Target, a PRC-barrel domain-containing protein from Syntrophomonadaceae (possibly a single domain of it): MKLRNILSLPVFYEPTATVIGSVKEVVVDDSYRIDYLIINTNESEVRMIPSPCFVLGQHAVLIHDMASIKPCPAREESTVYEKKVGDVIYDEQGREVGAVSDFIISAQDHRVWGVEVYSGALNDILQGRCEIPLDQVTWKSITSAVIESERRA

Starting binder, a 121-residue nanobody (VHH): EVQLVESGGGLVQPGGSLRLSCAASGRTDGIFFYGWFRQAPGKGRELVASILADNDYTYYPDSVEGRFTISRDNAKRMVYLQMNSLRAEDTAVYYCAANVGGGDAGFYTYWGQGTQVTVSS

Folding the sequences together gives this model.
């Protein structure tokens, strides 16, 4: 699932079948895993849920224990997501292919397995956006990466 | 818009088994969560099993873990609760619930009318 589709998902407390808040932010760590979610509660408080404590569904984030909702940690540096989205993608010949537009999340294990690539509005409409496995991406600088020439289409 | 009808309740001896069924009808394409809940007289309603529609992830509270099993037949739009090793404290009205999300109605829970399970010697 795309990381942006996790934003604004309701937080669903299974034991009472009730919505208790919504996802505000997905915090991805340097190992390309979801570390925790930041949520808005129904009381307009900002809280966090650690990665082991929630299940990602397509329509909701699920928790089964209210104790999983914790105070937010102190604000740190920009997340990996914030740092890498917008990075320019080049092929092995140095030609610009596009830019990172999102992360692709495995809902089952909370890992980033790939990146979505924006390659121009017209091209994306005609062919859709490419999804490239993370192991085919080499980060060359703080703003750029290189992929294998075929993208594994 | 979603209708849920439970069946399979009844009287059973301690240690016995029952299988509850929940038939879902109407606009079921937006359902993301099915749950079995129970309510004993004078007590609040509590979850006893749940299953996610998209990946079949299941959850059970400690009180029924290992004794109850939730399952689905998507083709028949059925949800089941297999209850084994029943105890007197399992006596309650059992409700099927379904949650929908992302539609015009927003998030909403549909409830069945309930089926009585009585465990007595």
């Amino acid at each position: 699932m795309k990381l942006r589709n996790i934003l604004s998902l309701p937080v669903f407390y299974e034991p009472t079948a009730t919505v208790i808040g919504s996802v505000k932010e997905v915090v991805v760590d340097d190992s390309y895993r979801i570390d925790y979610l930041i949520i808005n509660t129904n009381e307009s408080e900002v809280r966090m849920i650690p990665s082991p404590c929630f299940v990602l569904g397509q329509h909701a984030v699920l928790i089964h224990d209210m104790a999983s909702i914790k105070p937010c940690p102190a604000r740190e540096e920009s997340t990996v997501y914030e740092k890498k989205v917008g990075d320019v993608i080049y092929d092995e010949q140095g030609r610009e292919v596009g830019a990172v537009s999102d992360f692709i999340i495995s809902a089952q294990d909370h890992r980033v397995w790939g990146v979505e690539v924006y390659s121009g509005a017209l091209n994306d409409i005609l062919q859709g956006r490419c999804e490239i496995p993370l192991d085919q991406v080499t980060w060359k600088s703080i703003t750029s990466a290189v992929i294998e020439s075929e993208r594994r289409a | 818009e979603v209708q849920l009808v439970e069946s399979g309740g009844g009287l059973v001896q301690p240690g016995g088994s029952l299988r509850l069924s929940c038939a879902a009808s109407g606009r079921t394409d937006g359902i993301f969560f099915y749950g079995w809940f129970r309510q004993a007289p004078g007590k609040g309603r509590e979850l006893v099993a749940s299953i996610l529609a998209d990946n079949d992830y299941t959850y059970y509270p400690d009180s029924v873990e290992g004794r109850f099993t939730i399952s689905r037949d998507n083709a028949k739009r059925m949800v089941y609760l297999q209850m084994n090793s029943l105890r007197a404290e399992d006596t309650a009205v059992y409700y099927c619930a379904a949650n929908v999300g992302g539609g015009d109605a927003g998030f909403y829970t549909y409830w069945g009318q309930g089926t009585q399970v009585t465990v007595s010697s």

The site comprises target Pro10, Phe12, Ala17, Val19 and Leu62 in strands, with Glu14 to Thr16, Val55 to Ala60 and His64 in loops. Residues are numbered sequentially along each chain, without an antibody numbering scheme. All structures and binding effects are computational predictions, with no experimental measurement behind them.

In the starting complex, binder Phe32 (CDR1) packs against target Phe12, His59 and Ala60, and binder Phe33 against target Phe12 and Glu14. From the framework, Phe37 meets target Thr16 and Ala17, and Leu47 meets target Glu14 and Pro15. In CDR2, Ser50 hydrogen-bonds to target Glu14 and Asp54 to the backbone of target Gln58, while Leu52, Tyr57 and Tyr59 rest on target Leu62, Val55 and His64, respectively. In CDR3, Asn99 contacts target Phe12, and Phe107 covers target Pro10 and Val19. This design is the initial lead, and each mutant is built on and compared with the current lead.

The L52Q/T109S mutant is predicted to bind more weakly. In the lead, binder Leu52 packs against target Leu62, and Thr109 of CDR3 grazes target Ala17. The mutant cannot be placed reliably, so its contacts are unknown. A polar amide may be a poor partner for a leucine, but the effect cannot be separated from that of T109S.

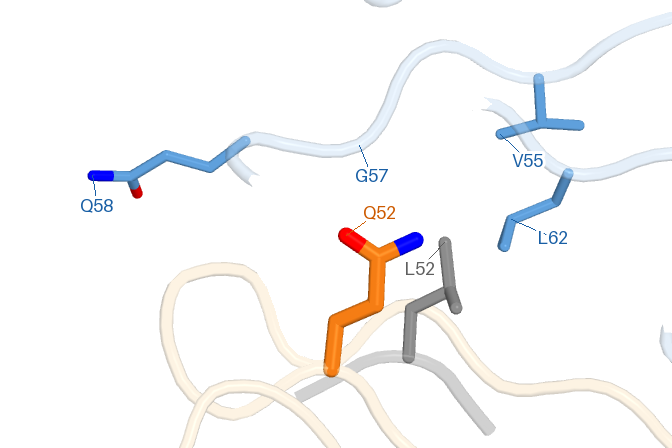
L52Q is shown with target Val55, Gly57, Gln58 and Leu62; in the close-ups, the old side chain is gray, the new one orange and the target blue. Only one of the repeated predictions is pictured each time, with dashes for its possible hydrogen bonds; only those that persist from model to model count as bonds in the text.

G106T is predicted to be neutral. Neither glycine nor threonine at this CDR3 position makes a persistent target contact, which may explain the tolerance. Binder Asp54 loses its packing against target Gln58 at no evident cost. The lead is unchanged.

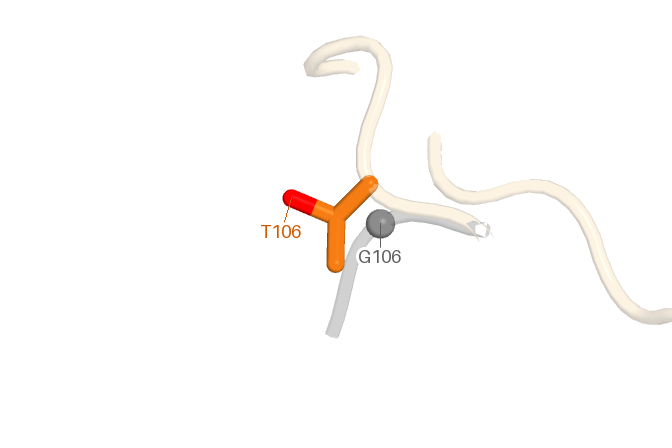
G106T is shown with the old binder superposed on the new pose and no target residue near enough to draw.

N99Q is expected to reduce affinity. Binder Asn99 lies against target Phe12, whereas the glutamine mutant has no dependable binding geometry. Glutamine keeps the amide and adds one methylene, so the position appears sensitive to side-chain length or amide placement. Asn99 is retained.

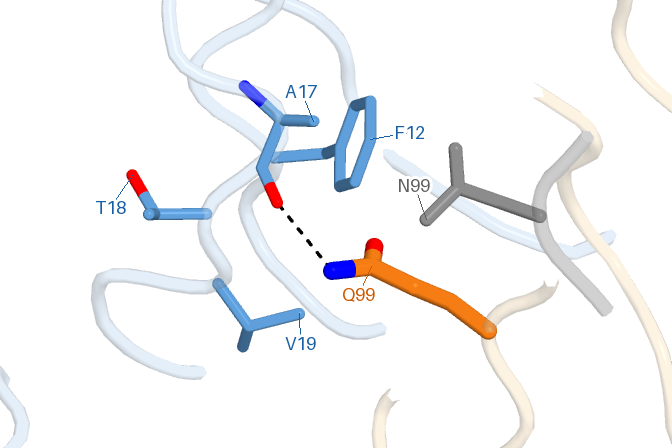
N99Q is shown with target Phe12, Ala17, Thr18 and Val19.

The Y59F/G101V mutant is a better predicted binder. Binder Phe59 packs against target His64 as the tyrosine did, suggesting that the hydroxyl is dispensable for this contact. In CDR3, Val101 lightly touches target His59, where glycine had no stable contact, and it may also restrict the loop's flexibility. Either substitution could be responsible, and both enter the new lead.

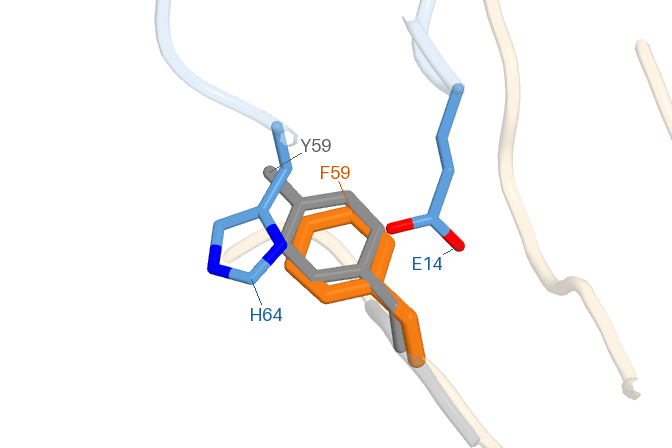
Y59F is shown with target Glu14 and His64.

Together, L52I and F59L are predicted to be strongly deleterious. They alter the CDR2 residues that pack against target Leu62 and His64, and no reliable complex emerges. Isoleucine branches closer to the backbone than leucine, and leucine lacks the flat face that phenylalanine can offer a histidine. Both remain hydrophobic, so shape probably matters at one or both positions. The current lead stands.

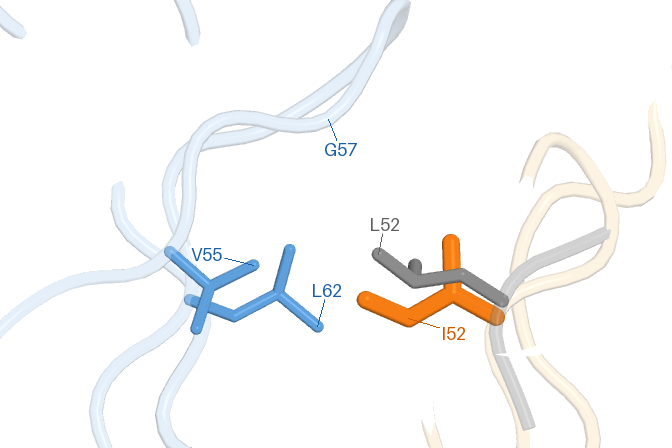
L52I is shown with target Val55, Gly57 and Leu62.

A53V is expected to enhance affinity. Neither side chain at this CDR2 position holds a contact with the target, but the interface changes elsewhere. Binder Phe33 now packs against target Leu62, binder Phe37 reaches target Pro15, and binder Thr109 hydrogen-bonds to the backbone of target Ala17. The benefit therefore seems indirect, perhaps through an adjustment in how CDR2 and its neighbors sit. This mutant becomes the lead.

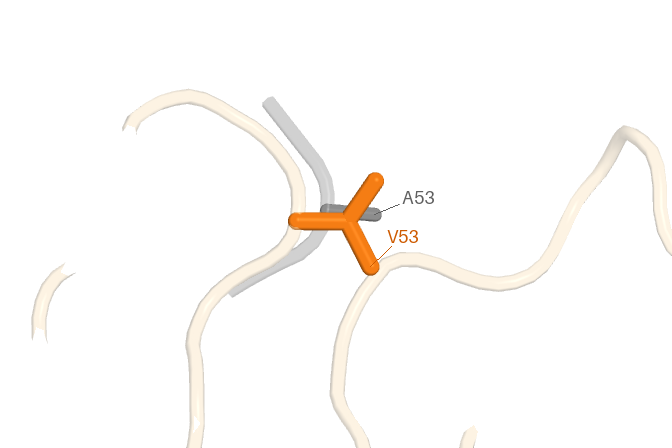
A53V is shown with no target residue close enough to include.

With N99Y, the nanobody is predicted to bind much more weakly. In the current lead, binder Asn99 packs against target Phe12 and hydrogen-bonds to the Ala17 backbone. Tyrosine keeps both interactions and adds packing on Ala17, and binder Phe107 gains contact with target Phe12. However, binder Phe37 loses target Thr16, and binder Thr109 loses its hydrogen bond to target Ala17. The large ring may displace its neighbors, at a cost that outweighs the added packing. The substitution is dropped.

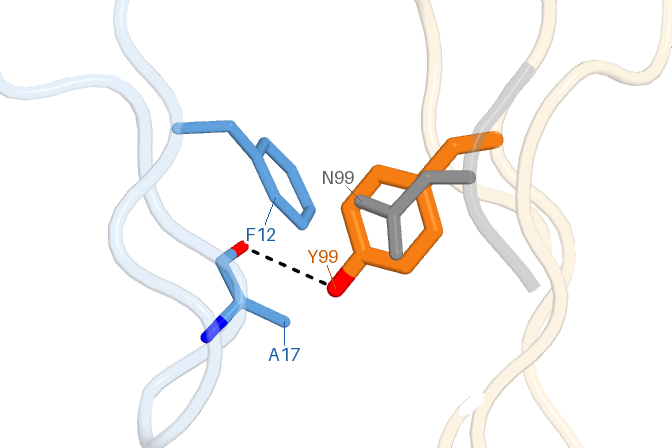
N99Y is shown with target Phe12 and Ala17.

The F32Q/N99L mutant is a far poorer predicted binder. Binder Gln32 keeps only target His59, giving up the contacts that phenylalanine made with Phe12 and Ala60. Binder Leu99 still meets target Phe12 but lacks the hydrogen bond to the Ala17 backbone. Framework Trp111 gains packing on target Ala17, evidently without compensating. Either the lost aromatic packing or the change at position 99 could account for the decline, and neither substitution is kept.

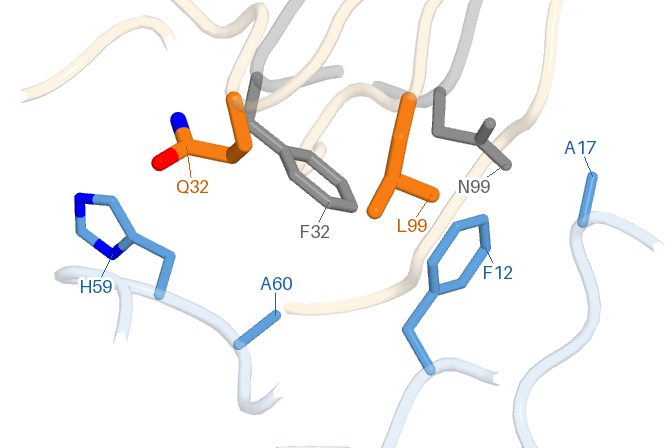
F32Q and N99L are shown with target Phe12, Ala17, His59 and Ala60.

Combining F33W with N99S is expected to hurt considerably. Binder Phe33 contacts target Phe12, Glu14 and Leu62, and binder Asn99 contacts target Phe12 and the Ala17 backbone. The mutant enlarges one side chain and shortens the other on the same patch, but its pose is too uncertain to show which is poorly accommodated. The lead is unchanged.

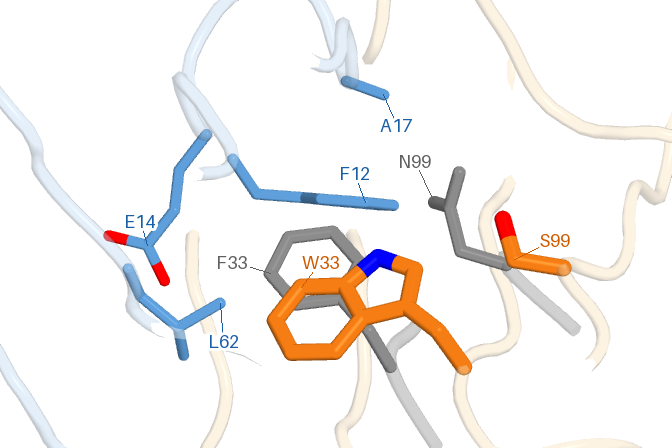
F33W and N99S are shown with target Phe12, Glu14, Ala17 and Leu62.

The A105G/G106T pair is predicted to be beneficial. Neither CDR3 position engages the target consistently, before or after, but the adjacent Phe107 gains packing against target Phe12. Moving the glycine one position along may let the loop present that ring more favorably. G106T alone was predicted to be neutral in an earlier background, which points to A105G or the combination without settling the matter. Both are carried forward.

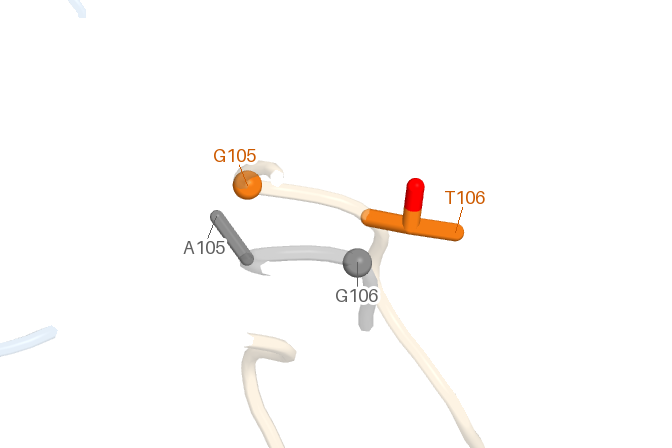
A105G and G106T are shown, with no target residue within drawing distance.

L52W with D54S is expected to reduce affinity sharply. In the lead, binder Leu52 packs against target Leu62, while binder Asp54 packs against target Gln58 and hydrogen-bonds to its backbone. The mutant has no well-defined pose. Tryptophan may be too bulky beside Leu62, or serine too short to reach the Gln58 backbone. The pair is discarded.

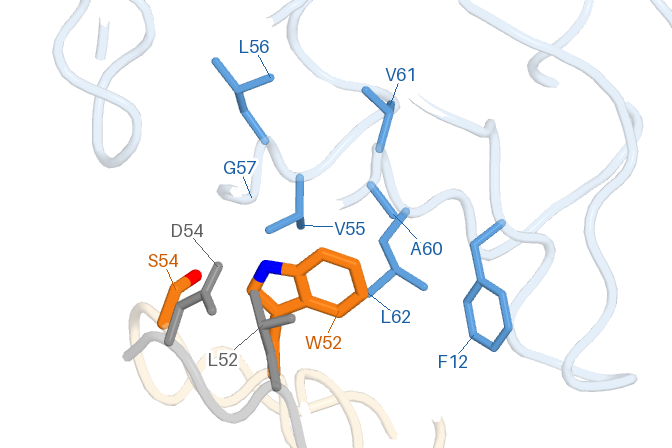
L52W and D54S are shown with target Phe12, Val55, Leu56, Gly57, Ala60, Val61 and Leu62.

The Y57N/N99R mutant is predicted to bind far more weakly. It removes the binder ring that covers target Val55 and introduces a long, charged side chain where binder Asn99 meets target Phe12. Both changes plausibly suit these nonpolar partners poorly, although no trustworthy complex is available to confirm this. The current lead is retained.

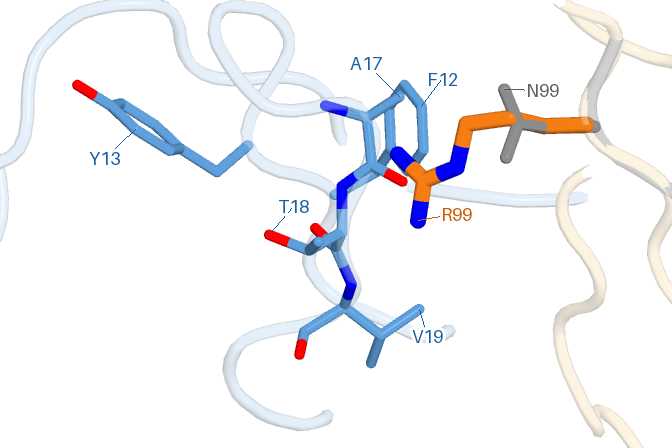
N99R is shown with target Phe12, Tyr13, Ala17, Thr18 and Val19, with the mutant superposed on the earlier design's pose.

F59Y and V101P together are predicted to be deleterious. The restored binder Tyr59 packs against target Glu14 as well as His64, and binder Pro101 contacts target His59 more fully than valine did. These added contacts do not explain the decline. Proline may constrain CDR3 unfavorably, or the hydroxyl may be costly to bury. Phe59 and Val101 stay in the lead.

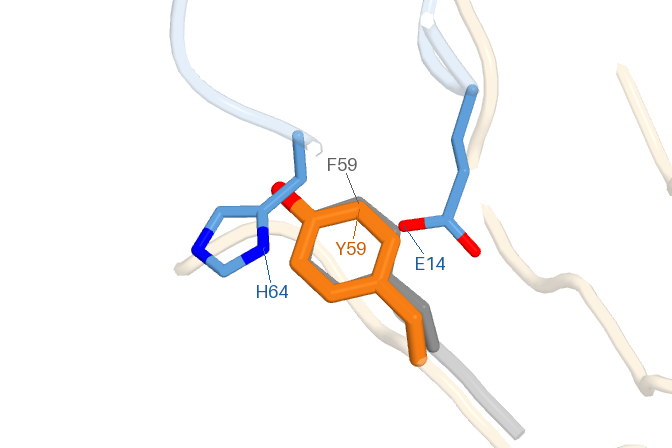
F59Y is shown with target Glu14 and His64.

The L52A/F107W mutant is a much poorer predicted binder. Binder Ala52 only brushes target Leu62, and binder Phe33 also loses that residue. Binder Trp107, despite its size, retains only target Val19, whereas phenylalanine also covered Pro10 and Phe12. Hydrophobic packing thins in both regions, which probably underlies the result, though their shares are unknown. Neither substitution is adopted.

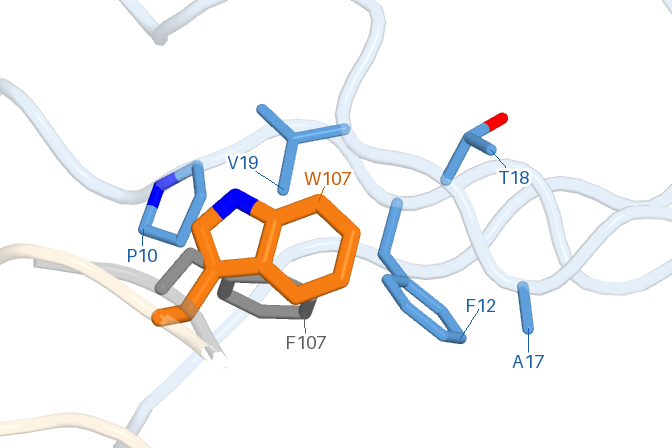
F107W is shown with target Pro10, Phe12, Ala17, Thr18 and Val19.

F33W with N99A is expected to help. Binder Trp33 keeps the contacts with target Phe12, Glu14 and Leu62, extends to Ala17, and hydrogen-bonds to Glu14, presumably through the indole NH that phenylalanine lacks. Binder Ala99 still packs against target Phe12 and may leave room for the larger ring. Small size cannot be the whole explanation, since F33W with N99S was predicted to be strongly deleterious. The nonpolar methyl may suit the patch better than a hydroxyl, but that earlier mutant also lacked A105G and G106T. Both substitutions join the lead.

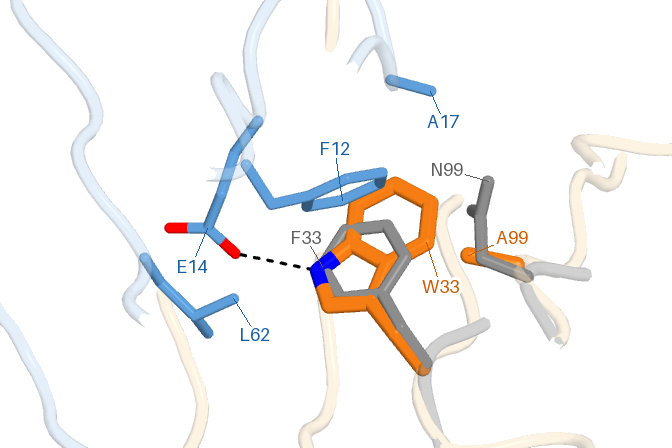
F33W and N99A are shown with target Phe12, Glu14, Ala17 and Leu62.

The best design overall carries F33W, A53V, Y59F, N99A, G101V, A105G and G106T. It is predicted to bind much more tightly than the starting nanobody, with a confidently modelled interface.

Final sequence: EVQLVESGGGLVQPGGSLRLSCAASGRTDGIFWYGWFRQAPGKGRELVASILVDNDYTFYPDSVEGRFTISRDNAKRMVYLQMNSLRAEDTAVYYCAAAVVGGDGTFYTYWGQGTQVTVSS

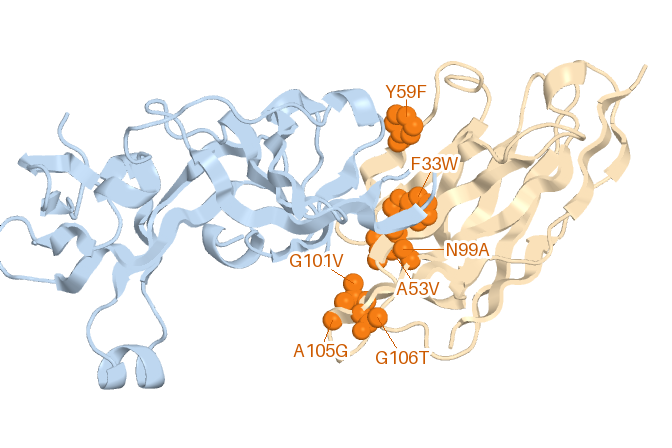
The final complex is shown with the target in pale blue, the binder in pale orange and the side chains that differ from the start as orange spheres.

For this target, the predictions favor close-fitting, largely nonpolar packing around target Phe12 and Leu62. On the binder, this means phenylalanine at 32, tryptophan at 33 paired with alanine at 99, and leucine at 52. Phe107 covers target Pro10 and Val19, while aromatic rings at binder 57 and 59 meet target Val55 and His64, and binder Val101 meets target His59. Framework Phe37, Leu47 and Trp111 pack along the target stretch from Glu14 to Ala17. Hydrogen bonds complete the interface, from binder Trp33 and Ser50 to target Glu14, and from binder Asp54 and Thr109 to the backbones of target Gln58 and Ala17. Binder Val53 and the Gly105/Thr106 pair are also favored, apparently through their effect on other residues' contacts.

The predictions disfavor side chains longer or bulkier than asparagine at binder 99, with the clearest evidence for glutamine and tyrosine. They also argue against replacing Leu52, removing the rings at 32, 57 or 59, or enlarging Phe107, although each of these changes was examined only alongside a second substitution.